# A minibinder for an Azospirillum LprI domain protein

Our target is the lysozyme inhibitor LprI N-terminal domain-containing protein from Azospirillum.

Target sequence: MRDRRKAILGGMVGVLLAGLGGPAAAQGAGACPKPQPLAVAEAGLRVHTQVMVRALMCKTVEEDRAAGRPTGRLEAPKGDTGRQAMDARQSAAMRAYAALTEHHRTRISGWEKDIIAKRGLGRFDRWRTEAASDIARREGRMSYGIDAEDFCESARGQVEALMRMSDGDLVKAVTDAWCVINPQPAKR

Starting binder sequence: MSESEKKFLKKVIRNIVLDLKYFLKIDKINVEEIIDKVVEEIEKKGELPKDKNELKVIIYLVVRRYI

Co-folded model of the target and the binder:
């Protein structure tokens, strides 16, 4: 008998790790300190932002497909010449991102409120913009040369995994992924 | 940033802002104010983002502030 839940849980942690820390995400698990609530909130919002970035990238792939242009491999941006903009409501990737946002609206809003309460709105806005900029640049570098259809299939899989979670499952998965990235040194 | 670069940037920003207005169902926004705010955010960085996805992300987050 195959246990689908075990496969889903293992995939969910892997899905989150790339959004949280890049190269350091492969560090082995050590004893996890109890994370500060703000660290979990920031990690959760970074995952949500990664989903947004991937949706915007895959909207571009959808635009190329609709125009009959080859989708090929993802490349470093060279400009927008010749592309026809697609209304975001026509983008399957953008619709999936919007549905995920609504599905976890309470949890995402709670994370935003927690950070705003501790740091103020101005520092939150600066942090969120810088985090999003960093994530967008990293996704472009990490995806360079990857087949566009494979990249977007992976992005869709990430959304589907997150959609299968309750808010409680999401918090646990984000916390576990944070712990993988931030292990305590092994005890001697 | 030159005036010609700024003019081109505002045109790109406007198209994205209008798309997000419909996507997020925002009925009452001042598109010109948002464009100015986005340009201000980019000028704080000291250079034009070369990554189109970074630009779209910045625009999205500025628009979200006015929901």
């Amino acid at each position: 008998m195959r246990d689908r839940r075990k496969a889903i849980l293992g995939g969910m942690v892997g899905v989150l790790l790339a959004g949280l820390g890049g190269p350091a995400a492969a560090q082995g698990a050590g004893a996890c300190p109890k994370p500060q609530p703000l660290a979990v909130a920031e990690a959760g919002l970074r995952v949500h932002t990664q989903v947004m970035v991937r949706a915007l990238m895959c909207k571009t792939v959808e635009e190329d497909r609709a125009a009959g242009r080859p989708t090929g491999r993802l490349e470093a941006p060279k400009g927008d010449t010749g592309r026809q903009a697609m209304d975001a409501r026509q983008s399957a990737a953008m619709r999936a991102y919007a549905a995920l946002t609504e599905h976890h609206r309470t949890r995402i809003s709670g994370w935003e409120k927690d950070i705003i309460a501790k740091r103020g709105l101005g520092r939150f806005d600066r942090w969120r913009t810088e985090a999003a900029s960093d994530i967008a640049r990293r996704e472009g570098r990490m995806s360079y040369g990857i087949d566009a259809e494979d990249f977007c299939e992976s992005a869709r899989g990430q959304v589907e995994a997150l959609m299968r979670m309750s808010d409680g499952d999401l918090v646990k998965a984000v916390t576990d992924a944070w712990c993988v990235i931030n292990p305590q040194p092994a005890k001697r | 940033m030159s005036e010609s670069e700024k003019k081109f940037l505002k045109k790109v920003i406007r198209n994205i802002v209008l798309d997000l207005k419909y996507f997020l169902k925002i009925d009452k926004i001042n598109v010109e104010e948002i464009i100015d705010k986005v340009v201000e955010e980019i000028e704080k960085k000291g250079e034009l983002p070369k990554d189109k996805n970074e630009l779209k992300v910045i625009i999205y987050l500025v628009v979200r502030r006015y929901i």

All the structures and binding effects we discuss are computed predictions, and none has been measured.

## The binder's helices

We begin with V to N at position 57, in the binder's third helix. According to the prediction, this makes the binder worse at holding the target. Neither version settles into a reliable pose, so contacts cannot tell us why. The starting design remains the parent sequence, the best so far, on which we build.

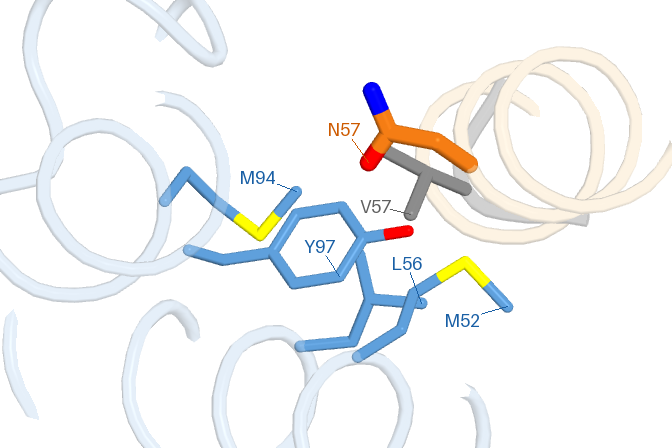
V to N at position 57 near target M52, L56, M94 and Y97, with the old binder overlaid on the new pose, the old side chain gray, the new one orange and target residues blue. Throughout, dashed lines are the polar contacts of just the one model drawn; the discussion ignores those that don't recur across predictions.

The next mutant changes each helix, with F to S at position 23, K to L at position 45 and R to S at position 65; predicted binding is diminished. Again we have no dependable pose to interpret.

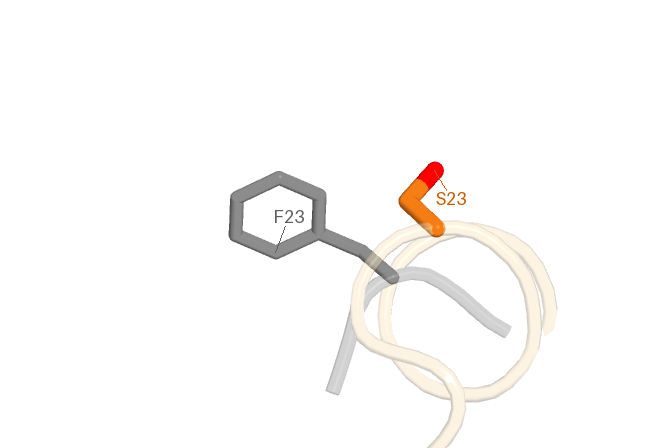
F to S at position 23, with the old binder overlaid on the new pose and no target residue near enough to draw.

Here we examine K to I at position 45, in the second helix. Modelled binding is reduced by it. A positive charge gives way to a branched hydrocarbon, but the binder's placement stays uncertain, and so does the cause.

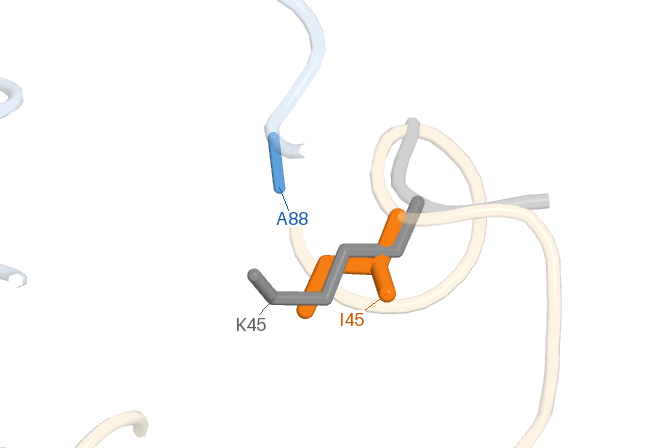
K to I at position 45 near target A88, with the old binder overlaid on the new pose.

Once we combine N to D at position 15, K to R at position 45 and K to L at position 52, the binder is expected to bind more loosely. These substitutions also span the helices, and still no clear interface emerges.

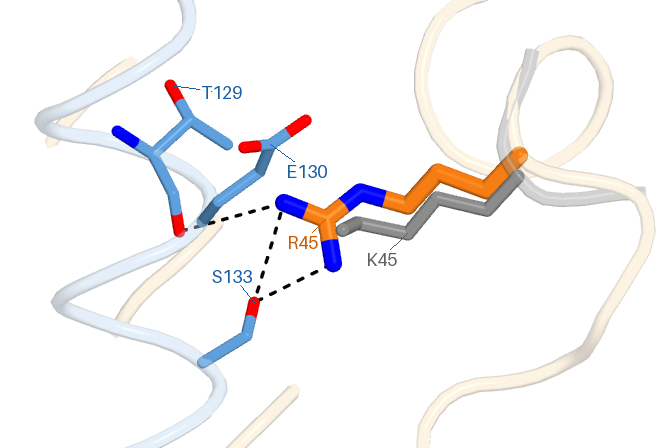
K to R at position 45, with target T129, E130 and S133.

## The first and third helices against the target

Now take F to Y at position 8 and D to F at position 19, both in the first helix. The predicted interaction gains a great deal of strength over the parent sequence, and a defined pose appears. Binder Y8 rests against target D80, while binder F19 nestles among target A88, R89, M94, Y97 and A98.

That largely nonpolar patch plausibly suits an aromatic ring better than a carboxylate, which is costly to strip of water. The substitutions arrive together, though, so we cannot divide the credit. Both enter the parent sequence.

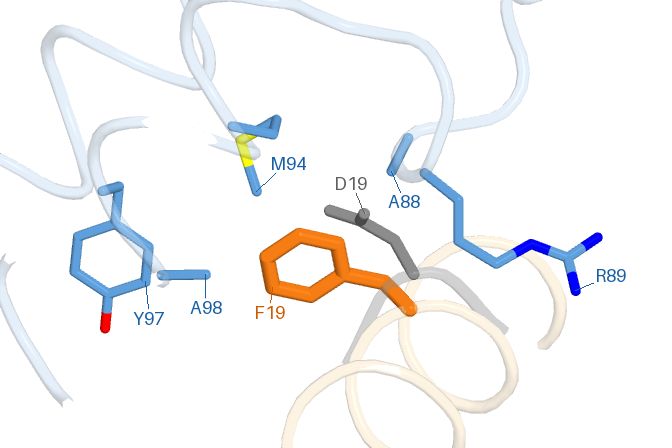
D to F at position 19 among target A88, R89, M94, Y97 and A98, with the old binder overlaid on the new pose.

According to the prediction, F to L at position 23 with E to P at position 54 makes the binder much worse at holding the target. In the parent sequence, F23 on the first helix lies against target R89, R95 and A98. Binder E54, on the third, hydrogen-bonds to target S133 and forms a salt bridge with R137. The mutant has no trustworthy pose. It gives up a ring and a charge, and proline may also disturb the helix; any of these could contribute.

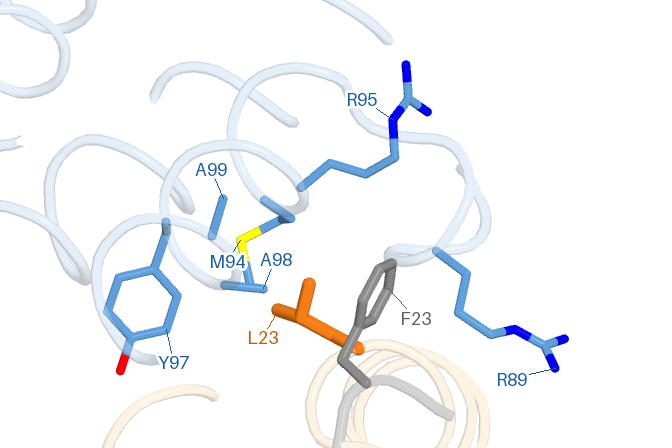
F to L at position 23, overlaid on the earlier pose near target R89, R95 and A98.

Our next mutant has N to D at position 15 and F to D at position 19; computed binding is diminished. Binder N15 hydrogen-bonds to the backbone of target M86 and A88, whereas D15 finds no lasting partner here. Binder D19 still touches target A88 and forms a salt bridge with K59, but leaves the rest of the ring's patch. The pose shifts, and new contacts, such as binder F23 against target M94, apparently fail to compensate.

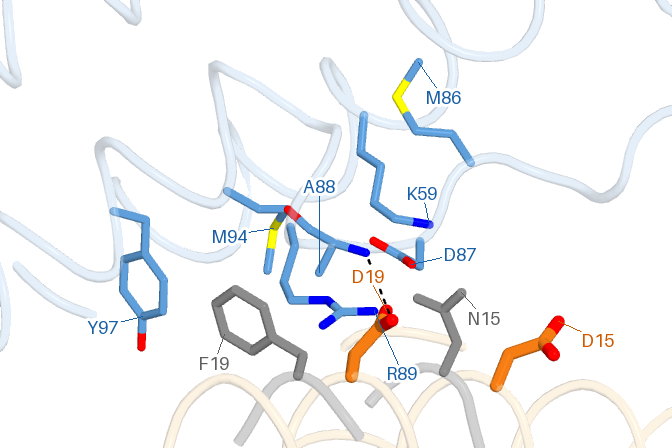
N to D at position 15 and F to D at position 19, with target K59, M86, A88, R89 and M94.

Here we examine I to S at position 58 and L to D at position 61, on the third helix. Predicted binding is sharply reduced by the pair. Binder I58 leans on target T129, and binder L61 on target R128, but the mutant cannot be placed reliably. You might expect aspartate to welcome a nearby arginine. Arginine also has a long hydrocarbon stem, however, and this surface may prefer nonpolar packing.

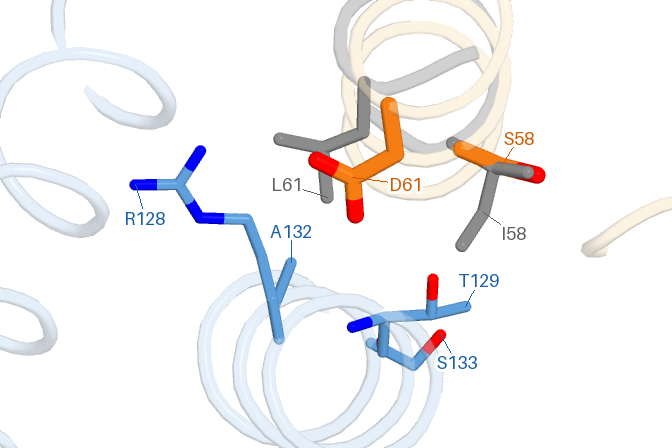
I to S at position 58 and L to D at position 61, overlaid on the earlier pose near target R128, T129, A132 and S133.

Once F to T at position 23 and E to V at position 54 are in place, the binder is expected to bind far more loosely. The pose becomes uncertain again, this time without a proline. That suggests the parent sequence depends on its ring near target R95, its acid near target R137, or both.

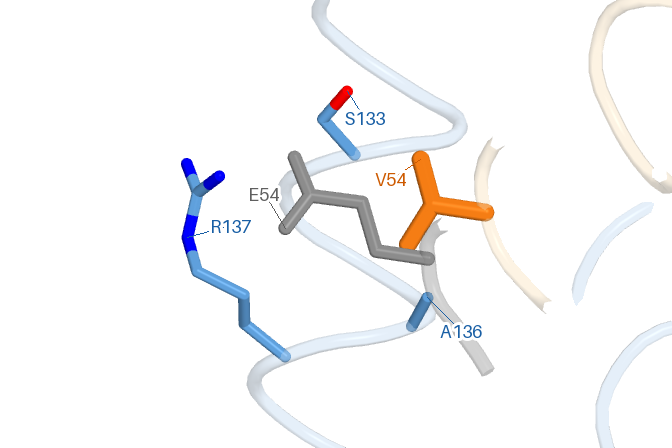
E to V at position 54, with target S133, A136 and R137.

With N to R at position 15 alone, the modelled interaction loses strength against the parent sequence. The hydrogen bonds to the backbone of target M86 and A88 disappear, and the arginine only grazes target A85. It may be too long for this spot, or unwelcome near the positive target K59. The binder shifts and picks up contacts elsewhere, including a hydrogen bond from its K45 to target T129, without recovering the loss.

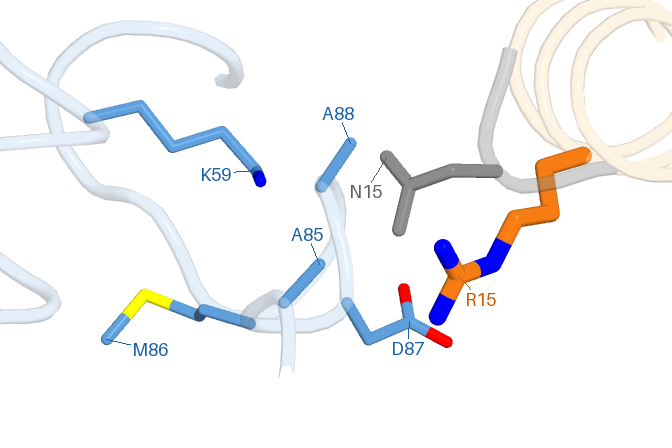
N to R at position 15, with target K59, A85, M86, D87 and A88.

## Around target M52 and the P77 loop

According to the prediction, Y to V at position 60 leaves the binder far less able to hold the target. Binder Y60, on the third helix, lies against target M52 and Y97 and hydrogen-bonds to the latter. With valine, no convincing pose remains. A short, branched side chain probably cannot span the space that the ring fills.

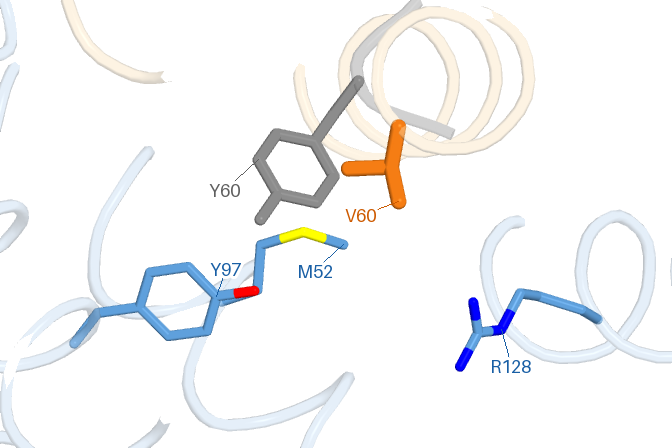
Y to V at position 60, overlaid on the earlier pose near target M52, Y97 and R128.

This mutant carries Y to M at position 8 and D to S at position 51; predicted binding is greatly diminished. Both original residues meet the same target loop: binder Y8 touches D80, and binder D51, itself in a loop, touches P77. The mutant lacks a settled pose, so contact with this loop may matter, although we cannot say which substitution does the damage.

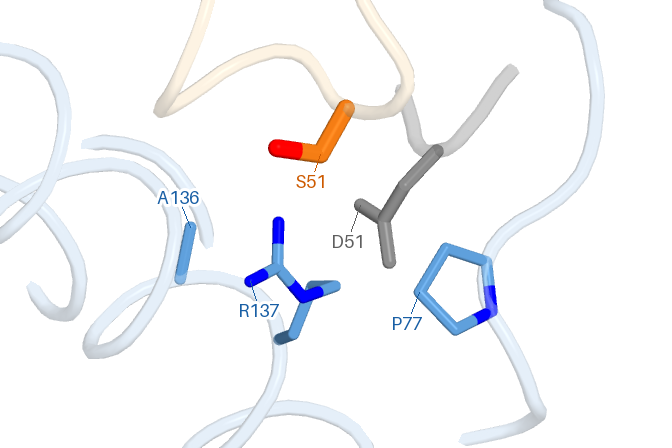
D to S at position 51, overlaid on the earlier pose near target P77, A136 and R137.

Here we examine V to A at position 57. Computed binding is greatly enhanced by it. The valine presses against target M52, V53 and A132, while alanine only brushes those residues and L56. Elsewhere along the helix, binder N53 now reaches target M57, binder K56 meets target L56, and binder R64 forms a salt bridge with target E112.

We can infer that a smaller side chain lets the helix seat better, and alanine also favors helical structure. The hydrogen bond from binder Y60 to target Y97 is lost, hinting that this tyrosine matters more for its ring. A57 joins the parent sequence.

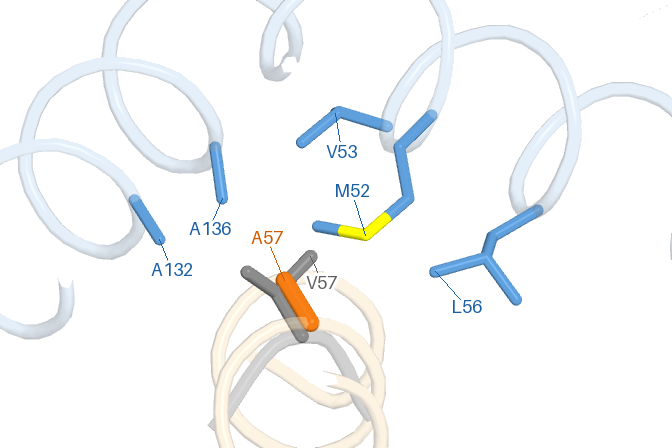
V to A at position 57, with target M52, V53, L56, A132 and A136.

Once we introduce N to D at position 15, L to E at position 18 and N to Y at position 53, the binder is predicted to bind more tightly. Where binder N53 touches only target M57, the larger Y53 covers L56, M57 and T60 and hydrogen-bonds to T60. Binder position 18, in the first helix, just skims target R89 before and after.

Binder D15 keeps the hydrogen bond to the backbone of target A88, loses the one to M86, and gains a salt bridge with K59, though it sits near the negative D87. We have seen this aspartate in losing mutants, so its value may depend on its company. No substitution is isolated here, and we carry all three forward.

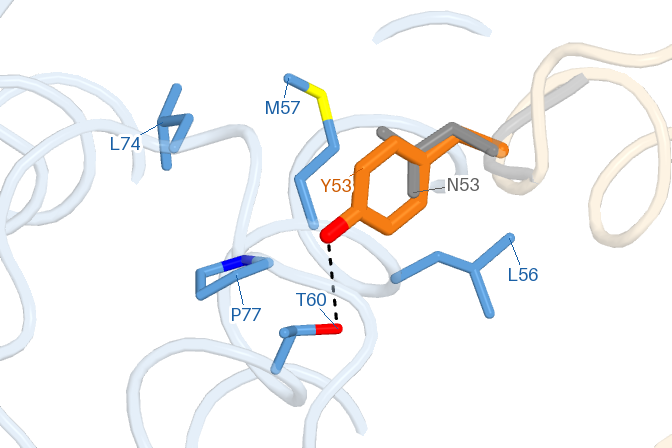
N to Y at position 53, with target L56, M57, T60, L74 and P77.

## Along the first helix

With S to E at position 4, the predicted interaction gains strength over the parent sequence. Neither side chain makes steady contact with the target, so there is no direct explanation. Further along, binder F19 adds contact with target R95, binder L24 meets target E102, and binder K45 hydrogen-bonds to target T129. Perhaps glutamate steadies the start of the helix, where negative charge is generally favorable. We keep E4.

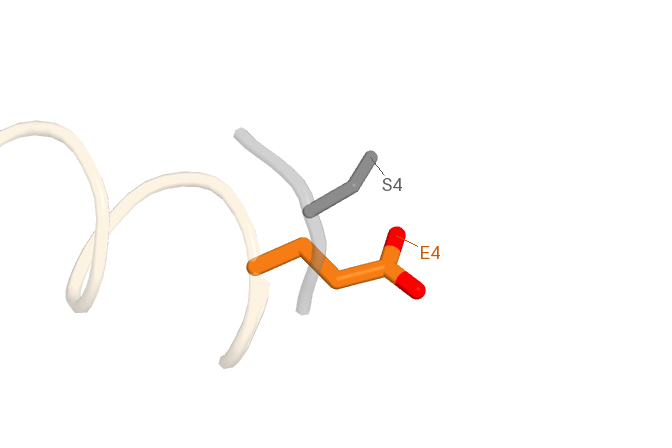
S to E at position 4, with no target residue near enough to draw.

According to the prediction, F to L at position 19 with L to M at position 61 makes the binder much worse at holding the target. Binder L19 retains target A88 and R89 but no longer reaches M94, R95 or A98. Binder M61 keeps target R128 and trades M52 for T49. New contacts form with target Y144 and A136, while binder F23 loses target A99 and binder L24 loses target E102. Binder K45 also loses its hydrogen bond. Both replacements are hydrophobic, so shape seems to matter at one or both positions.

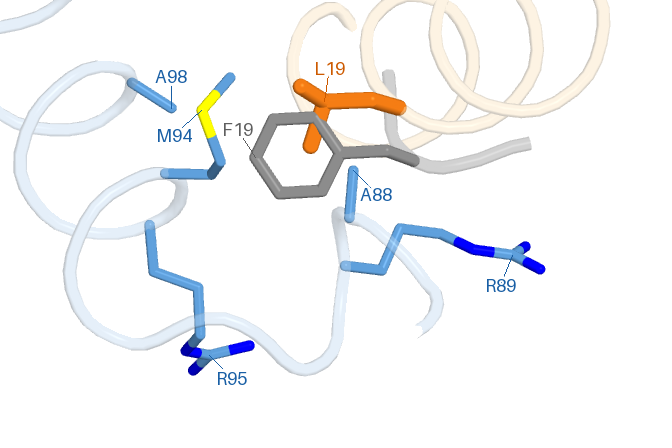
F to L at position 19, with target A88, R89, M94, R95 and A98.

Consider the mutant with F to E at position 19, F to L at position 23 and I to L at position 67; modelled binding is severely diminished. No reliable pose survives. Binder I67, at the chain's end, has no stable target contact to lose, so suspicion falls on removing the rings that together cover target A88, R89, M94, R95, A98 and A99.

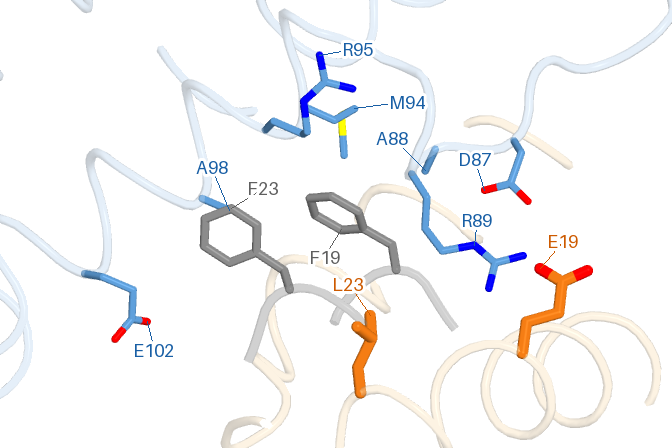
F to E at position 19 and F to L at position 23, overlaid on the earlier pose near target A88, R89, M94, R95 and A98.

## The whole interface

The best design carries E4, Y8, D15, E18, F19, Y53 and A57. It is predicted to bind far better than the start, with a confidently modelled interface.

Final binder sequence: MSEEEKKYLKKVIRDIVEFLKYFLKIDKINVEEIIDKVVEEIEKKGELPKDKYELKAIIYLVVRRYI

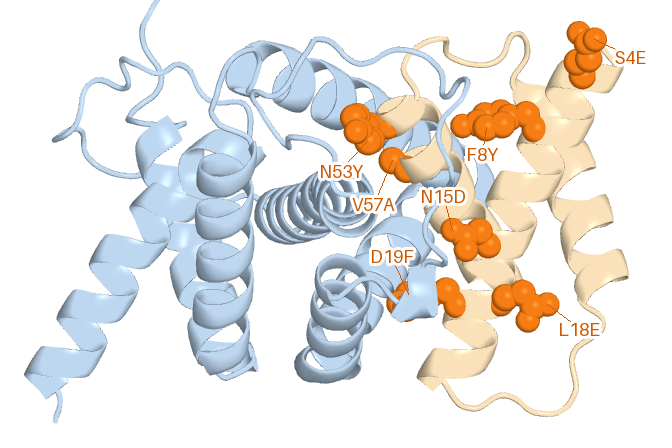
The final complex, with the target pale blue, the binder pale orange and side chains that differ from the start as orange spheres.

So what does this target want? On the binder's first helix, the predictions favor aromatic rings: F19 and F23 against the patch around target M94, R95 and A98, and Y8 beside target D80. Binder position 15 suits a short polar residue that reaches the backbone of target A88, and glutamate at position 4 seems to help indirectly.

On the third helix, they favor a small alanine at position 57 amid larger packing residues: binder Y53 against target L56 and M57, binder Y60 against target M52, M94 and Y97, and binder I58 and L61 against target T129 and R128, respectively. Complementary charges complete the model, with binder D15 and E54 pairing with target K59 and R137, binder K52 and K56 with target D80, and binder K45 and R65 with target D125.

Single substitutions argue against arginine at binder position 15 and valine at 57 or 60. With less certainty about each position, because those substitutions come in groups, the predictions also disfavor giving up the rings at 8, 19 and 23, removing the acid at 54, or making 58 and 61 polar.